Student: The target is a bacterial cupin domain-containing protein.

Target sequence: MEIRRIGSQPSGKGPFDYFTGTVRIDPLIEAADPARVAAAAVTFEPGARTAWHTHPLGQTLIVTAGHGRVQREGGRIEEINPGDVVWFPPGEKHWHGASPTTAMTHIAIQERLDGKAVEWLEKVSDDQYLSRD

Starting minibinder sequence: SRRERIRANVVAALKALRRKLRREAEGNLSWLLREFTFDELFSEVSEASKEFSADEIRLLIEEFVKKGQLVYDEGEQKYRFAWI

Structure prediction before any mutation:
């Protein structure tokens, strides 16, 4: 049994190649083999979001604070709030982030398949993020 | 194919390096901040197989960075594992 106390683990910055705006990543779990799970708390400043991406074994988001938005390829933007749970199935192209005016924090949970948990794709433009063409 | 064998060796080397860094951090997730050089990675690949050149391995590592499995610090010329 391992207990990681609040404030005992480092924070990281969301890399500019994979995020737009200011994003903080607080790692929670990075399991050793044979487990595959990794989880982090991800905090987005207003307007900040991921690039489009996929997860080989899917991704779960659990919204814990603020107001966010998500979109799958071919769908409309959906708003998400604290307590909401989002499931993206394996291979589903999607993005997520904060609303334009309010920060958002979610827990992200995914699994590694052969060491890979994510495939990053193109950035989400301001027009796409704001539901413009 | 040769590309499949290169990929398999790089994946195995990255798994081995991840295990080493985790052991050094003794349960702290700070190992995710630990940077490593290409030479350290190539040494891990070479322990399993001497078949592949550094140039071949570097091209595949560039793909891993592009896909977000590794993060590259250009200023330090070092890599770290992606956090999510």
């Amino acid at each position: 049994m391992e207990i990681r106390r609040i404030g005992s683990q480092p924070s990281g910055k969301g890399p500019f190649d994979y995020f737009t705006g200011t994003v903080r990543i607080d790692p929670l779990i990075e399991a050793a083999d044979p487990a595959r799970v990794a989880a982090a708390a991800v905090t987005f400043e207003p307007g900040a979001r991921t690039a489009w991406h996929t997860h080989p074994l899917g991704q779960t988001l659990i919204v814990t604070a603020g107001h966010g938005r998500v979109q799958r390829e071919g769908g409309r933007i959906e708003e998400i709030n604290p307590g909401d749970v989002v499931w993206f199935p394996p291979g589903e192209k999607h993005w997520h982030g904060a609303s334009p005016t309010t920060a958002m924090t979610h827990i992200a949970i995914q699994e590694r398949l052969d060491g890979k948990a994510v495939e990053w794709l193109e950035k989400v433009s301001d027009d796409q993020y704001l539901s413009r063409d | 194919s040769r590309r499949e064998r290169i990929r398999a060796n790089v994946v195995a080397a990255l798994k081995a390096l991840r295990r080493k860094l985790r052991r050094e951090a003794e349960g702290n997730l700070s190992w995710l901040l630990r940077e490593f050089t290409f030479d350290e990675l190539f040494s891990e690949v070479s322990e399993a197989s001497k078949e592949f050149s550094a140039d071949e391995i570097r091209l595949l590592i560039e793909e891993f960075v592009k896909k977000g499995q590794l993060v590259y610090d250009e200023g330090e010329q070092k890599y770290r594992f992606a956090w999510i």

Tutor: Every structure here, and every gain, loss or tie, is computed rather than measured.

Student: Going by predicted binding, would I regret ordering the binder replacement L29W?

Tutor: Probably; predicted binding gets far worse. In helix 2, L29 nestles against the target's R4, Q9, P27 and L28. The variant has no reliable placement, perhaps because tryptophan is too bulky there.

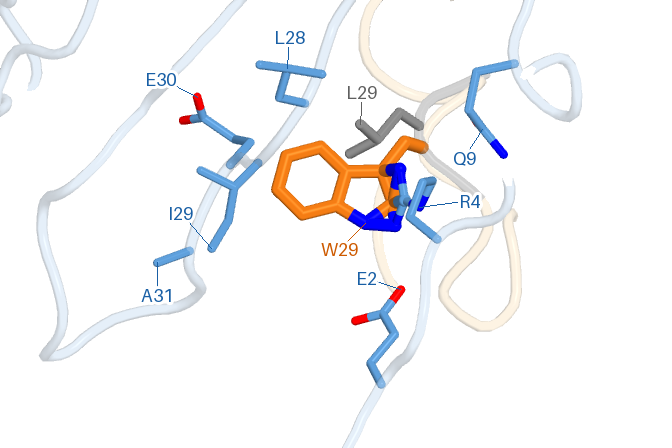
L29W near target R4, Q9 and L28, with the old side chain gray, the new one orange and target residues blue. Only one of the repeated predictions is pictured each time, with dashes for its possible hydrogen bonds; some don't hold up in repeat predictions, and the text doesn't count them.

Student: In the model, do L32E and V65E tighten or loosen the complex?

Tutor: They loosen it greatly, leaving no trustworthy predicted arrangement. Binder L32 normally rests on target P27, while V65 in helix 4 hydrogen-bonds through its backbone to target Y18. Burying a charge may be costly, but either replacement could be responsible.

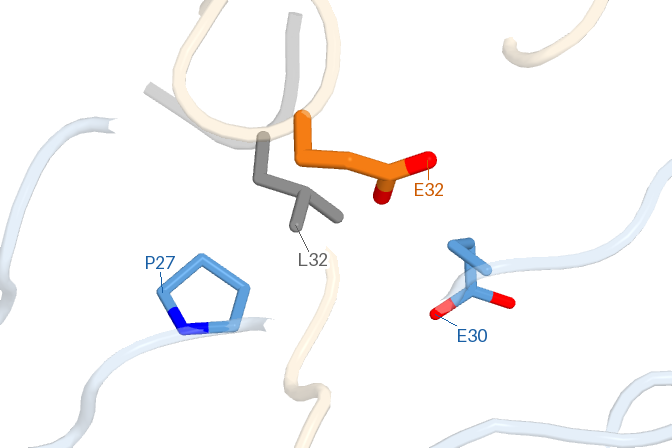
L32E overlaid on the earlier pose, beside target P27 and E30.

Student: True or false: with W31F and L33W, predicted binding falls below that of the parent sequence, our best so far.

Tutor: False; it is predicted to bind better, and this becomes the parent sequence. In helix 2, L33 touches only target P10, whereas W33 hydrogen-bonds to that backbone and spreads over P10, S11, G12, I25 and P27. F31 largely gives up W31's contact with target E30. The broad ring at 33 plausibly drives the gain, though the replacements come together.

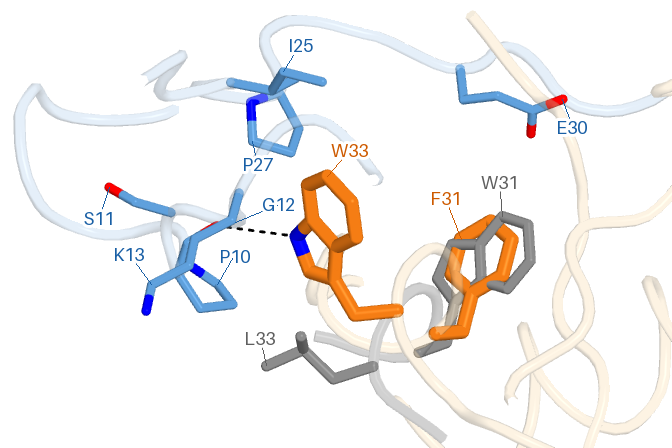
L33W and W31F with target P10, S11, G12, I25, P27 and E30.

Student: Would I regret ordering L29R with Q69L?

Tutor: Probably; expected binding drops sharply, with no dependable placement. Arginine puts a charge where leucine packs closely, a plausible cause, but binder loop residue Q69, which lies against target K116, also changes.

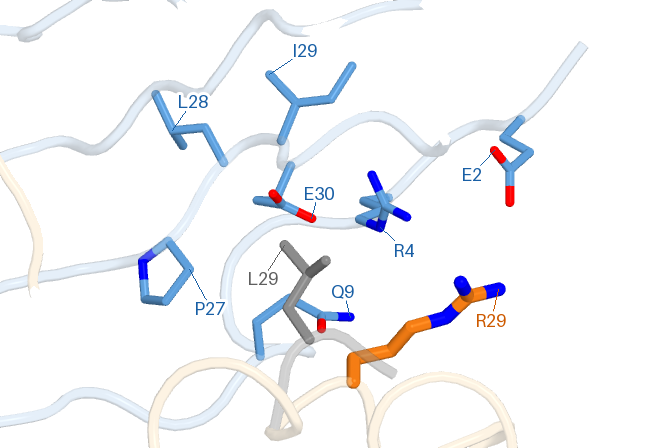
L29R overlaid on the earlier pose, near target R4, Q9, P27 and L28.

Student: Do K67R and Y72D tighten or loosen the modelled complex?

Tutor: Neither; the prediction hardly moves, so the parent sequence stays. In helix 4, K67 only grazes target E119 and W120, while R67 forms a salt bridge with the first and a backbone hydrogen bond with the second. In strand 1, D72 brushes target D17, where Y72 has no lasting contact. The added bonds bring no evident benefit.

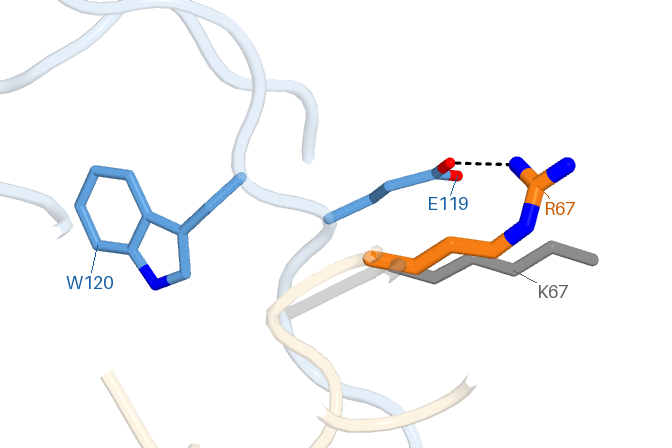
K67R beside target E119 and W120.

Student: True or false: V71L lowers predicted binding.

Tutor: False; predicted binding improves, and L71 is kept. In strand 1, valine touches target P15 and Y18, while leucine rests on Y18 alone, and binder K67 settles against target E119. The longer side chain may fit the aromatic ring better, though the contacts don't establish that.

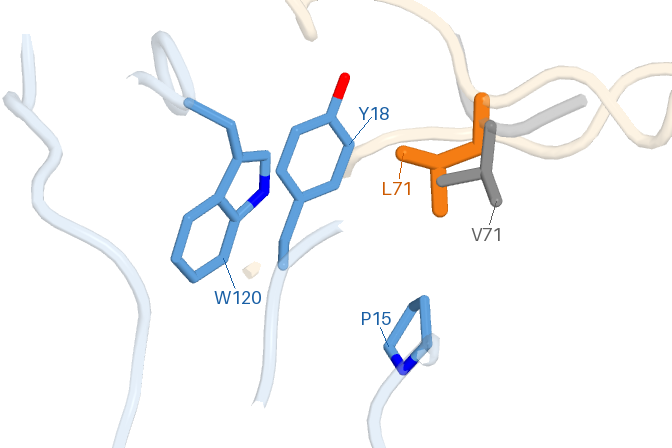
V71L with target P15, Y18 and W120.

Student: Is K67E with A82K an order I'd regret?

Tutor: Probably; computed binding is much worse. E67 loses lysine's contact with target E119 and its backbone bond to W120, perhaps through repulsion between the glutamates. In the binder's terminal loop, K82 reaches target Y18, V118 and W120, whereas alanine only skims A117 and V118. Either replacement could contribute.

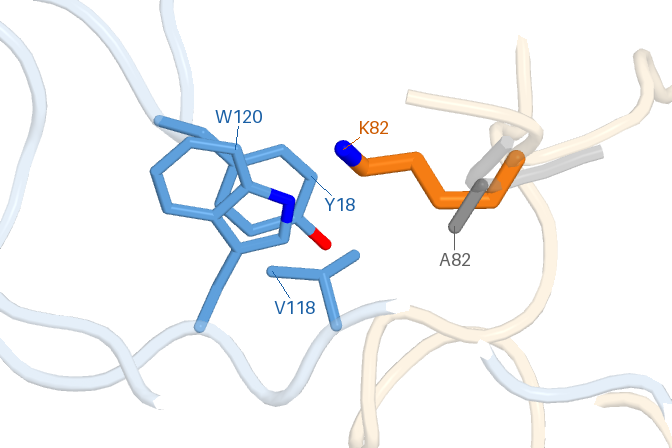
A82K with target Y18, V118 and W120.

Student: Does L32M tighten or loosen the modelled complex?

Tutor: It loosens it in the model. Both side chains lie against target P27 and E30, so the contacts don't explain the loss. Flexible methionine may cost more to hold in place.

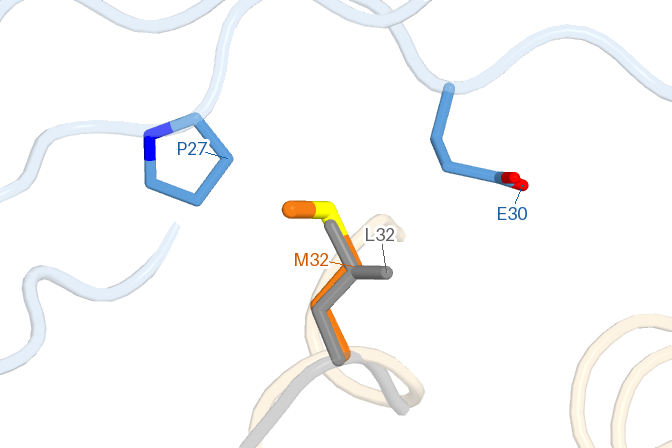
L32M beside target P27 and E30.

Student: True or false: with W33F and W83L, the binder is expected to bind less well.

Tutor: True; predicted binding weakens. F33 lacks tryptophan's ring NH and loses the hydrogen bond to target P10, along with the I25 contact. In the terminal loop, W83 covers target I25, P27 and A40, whereas L83 merely grazes V118 and W120. Both changes uncover the same nonpolar patch, which may explain the loss.

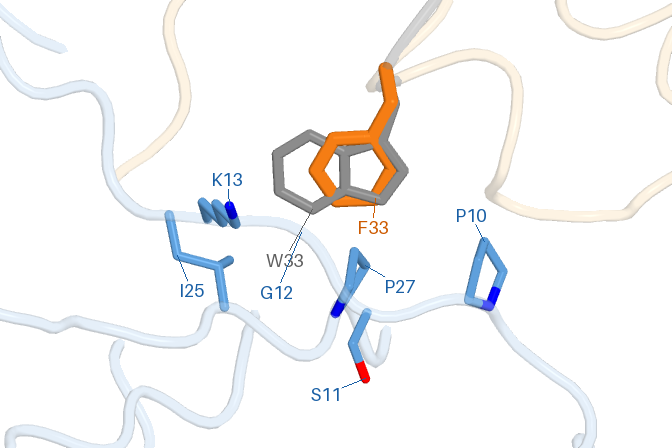
W33F with target P10, S11, G12, I25 and P27.

Student: Would I regret ordering R19F with L29F?

Tutor: Probably; predicted binding gets worse. In helix 1, F19 loses arginine's faint contact with target D33. F29 keeps leucine's contacts and adds target E30, so the cause is unclear. Still, every variant replacing L29 so far fares worse, suggesting leucine fits particularly well.

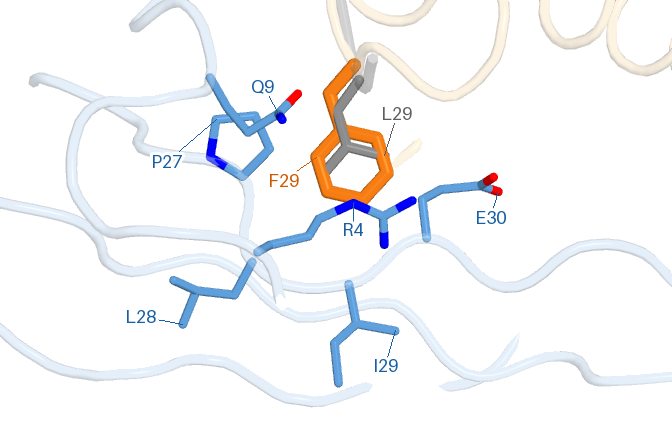
L29F among target R4, Q9, P27, L28, I29 and E30.

Student: In the model, does L32I tighten or loosen the complex?

Tutor: It loosens the modelled complex, although isoleucine still touches target P27 and E30. Together with methionine's result, this suggests that leucine's shape matters beyond its hydrophobicity.

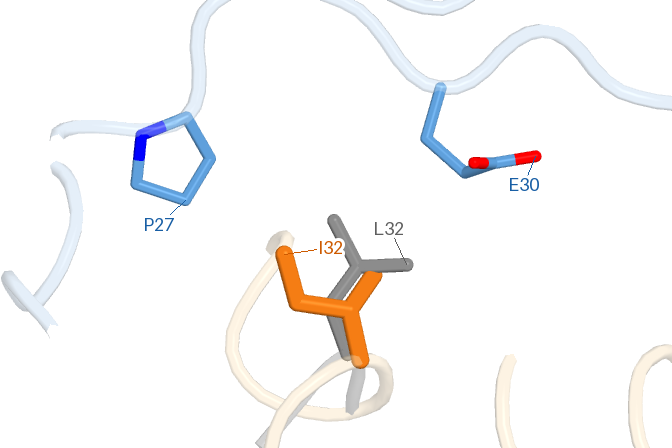
L32I beside target P27 and E30.

Student: True or false: R18L with K67R falls short of the parent sequence.

Tutor: True; it is predicted to bind less well. In helix 1, R18 forms a salt bridge with target E30 and leans on R112; leucine loses both. R67 gains a salt bridge to target E119 but approaches the positive K116. Since K67R appears in an earlier neutral variant, R18L is the likelier cause.

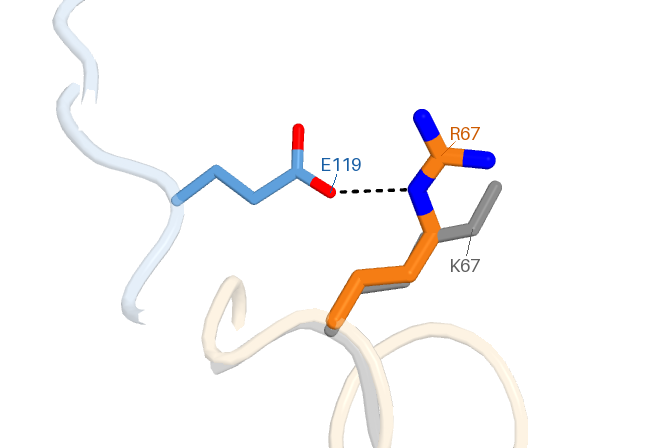
K67R beside target E119.

Student: Are W33L and W83F replacements I'd regret ordering?

Tutor: Probably; expected binding is far worse. L33 still touches target P10 and G12, but loses S11, I25, P27 and the hydrogen bond. F83 retains target I25 and P27, loses A40 and bonds through its backbone to Q110. The contacts point more toward position 33, without isolating it.

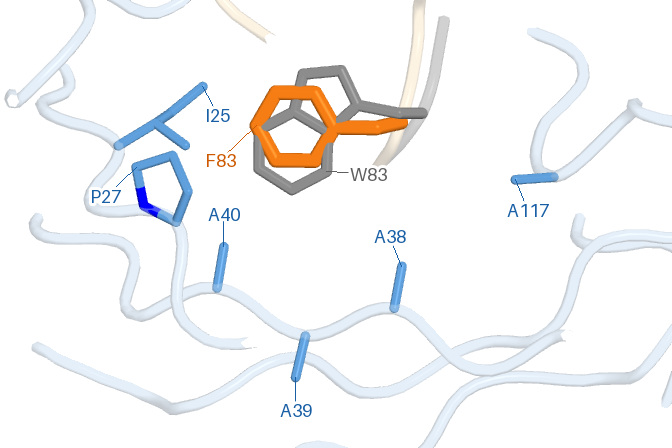
W83F with target I25, P27 and A40.

Student: Does S46Q tighten or loosen the computed complex?

Tutor: Neither; the modelled complex is about as tight, so S46 stays. Neither side chain at this helix 3 position makes lasting contact with the target.

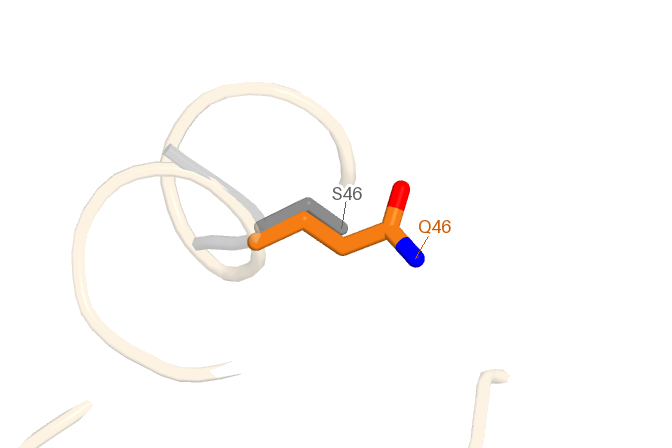
S46Q, with no target residue near enough to draw.

Student: True or false: N28E costs the binder predicted affinity.

Tutor: False; it is predicted to bind about as well, and N28 stays. This loop asparagine skims target S8, Q9 and P10, while glutamate hydrogen-bonds to Q9. That bond may simply replace one with water.

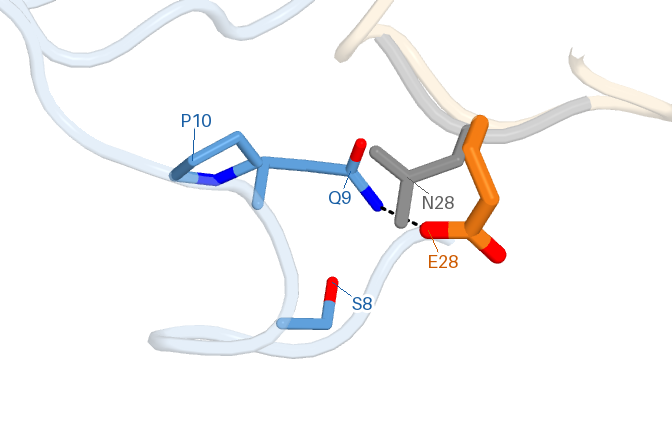
N28E near target S8, Q9 and P10.

Student: Would I regret ordering K15E with Q69S?

Tutor: No, predicted binding improves, and both enter the parent sequence. In helix 1, K15 touches target D114, whereas E15 forms a salt bridge with target R112, despite nearing the negative D33. S69 keeps glutamine's contact with target K116 and adds a hydrogen bond to the V118 backbone. Binder R19 also gains a salt bridge to target D33. Better polar pairing is a reasonable explanation, but neither replacement is isolated.

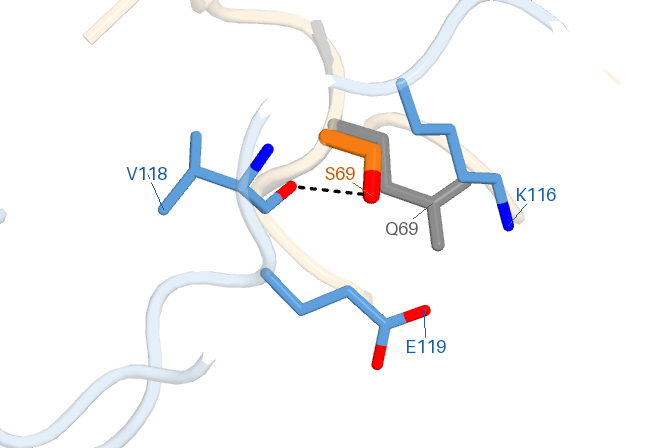
Q69S with target K116, V118 and E119.

Student: Do E62D and W83F tighten or loosen the modelled complex?

Tutor: Neither; predicted binding is about the same, so the parent sequence stands. Binder position 62 makes no stable contact either way. F83 loses target A40 but keeps I25, P27 and the backbone bond to Q110. This suggests that W33L causes most of the earlier loss with W83F.

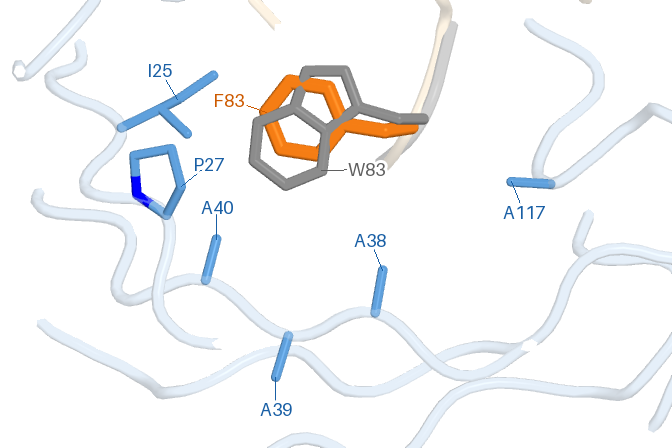
W83F beside target I25, P27 and A40.

Student: Which design comes out best overall?

Tutor: The one carrying K15E, W31F, L33W, Q69S and V71L. It is predicted to bind far better than the start, with a confidently modelled interface.

Final sequence: SRRERIRANVVAALEALRRKLRREAEGNLSFLWREFTFDELFSEVSEASKEFSADEIRLLIEEFVKKGSLLYDEGEQKYRFAWI

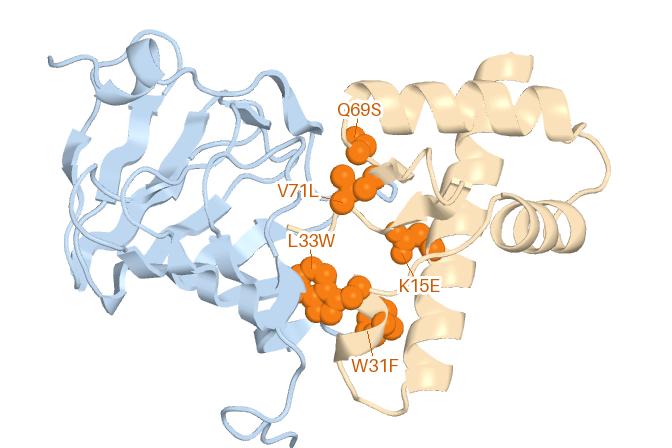
The final complex, with the target pale blue, the binder pale orange and side chains that differ from the start as orange spheres.

Student: What does this target want from a binder?

Tutor: The predictions favor closely fitted nonpolar side chains around target P27: leucines at binder positions 29 and 32, and tryptophan at 33, covering the target from P10 across to I25 while donating a hydrogen bond. An aromatic ring appears to suit binder position 83, whether tryptophan or phenylalanine, and leucine at 71 suits target Y18.

Around that core, they favor complementary polar groups: binder R18, R19 and R22 facing target E30 and D33, binder E15 facing target R112, and binder S69 bonding to the target's V118 backbone. Lysine or arginine fits binder position 67, near target E119. Much of this evidence comes from paired replacements.

In the binder, they disfavor bulkier or charged residues at 29, even conservative replacements at 32, smaller side chains at 33 and, less certainly, an acid at 67 or the loss of R18. Extra contacts alone do not ensure better predicted binding.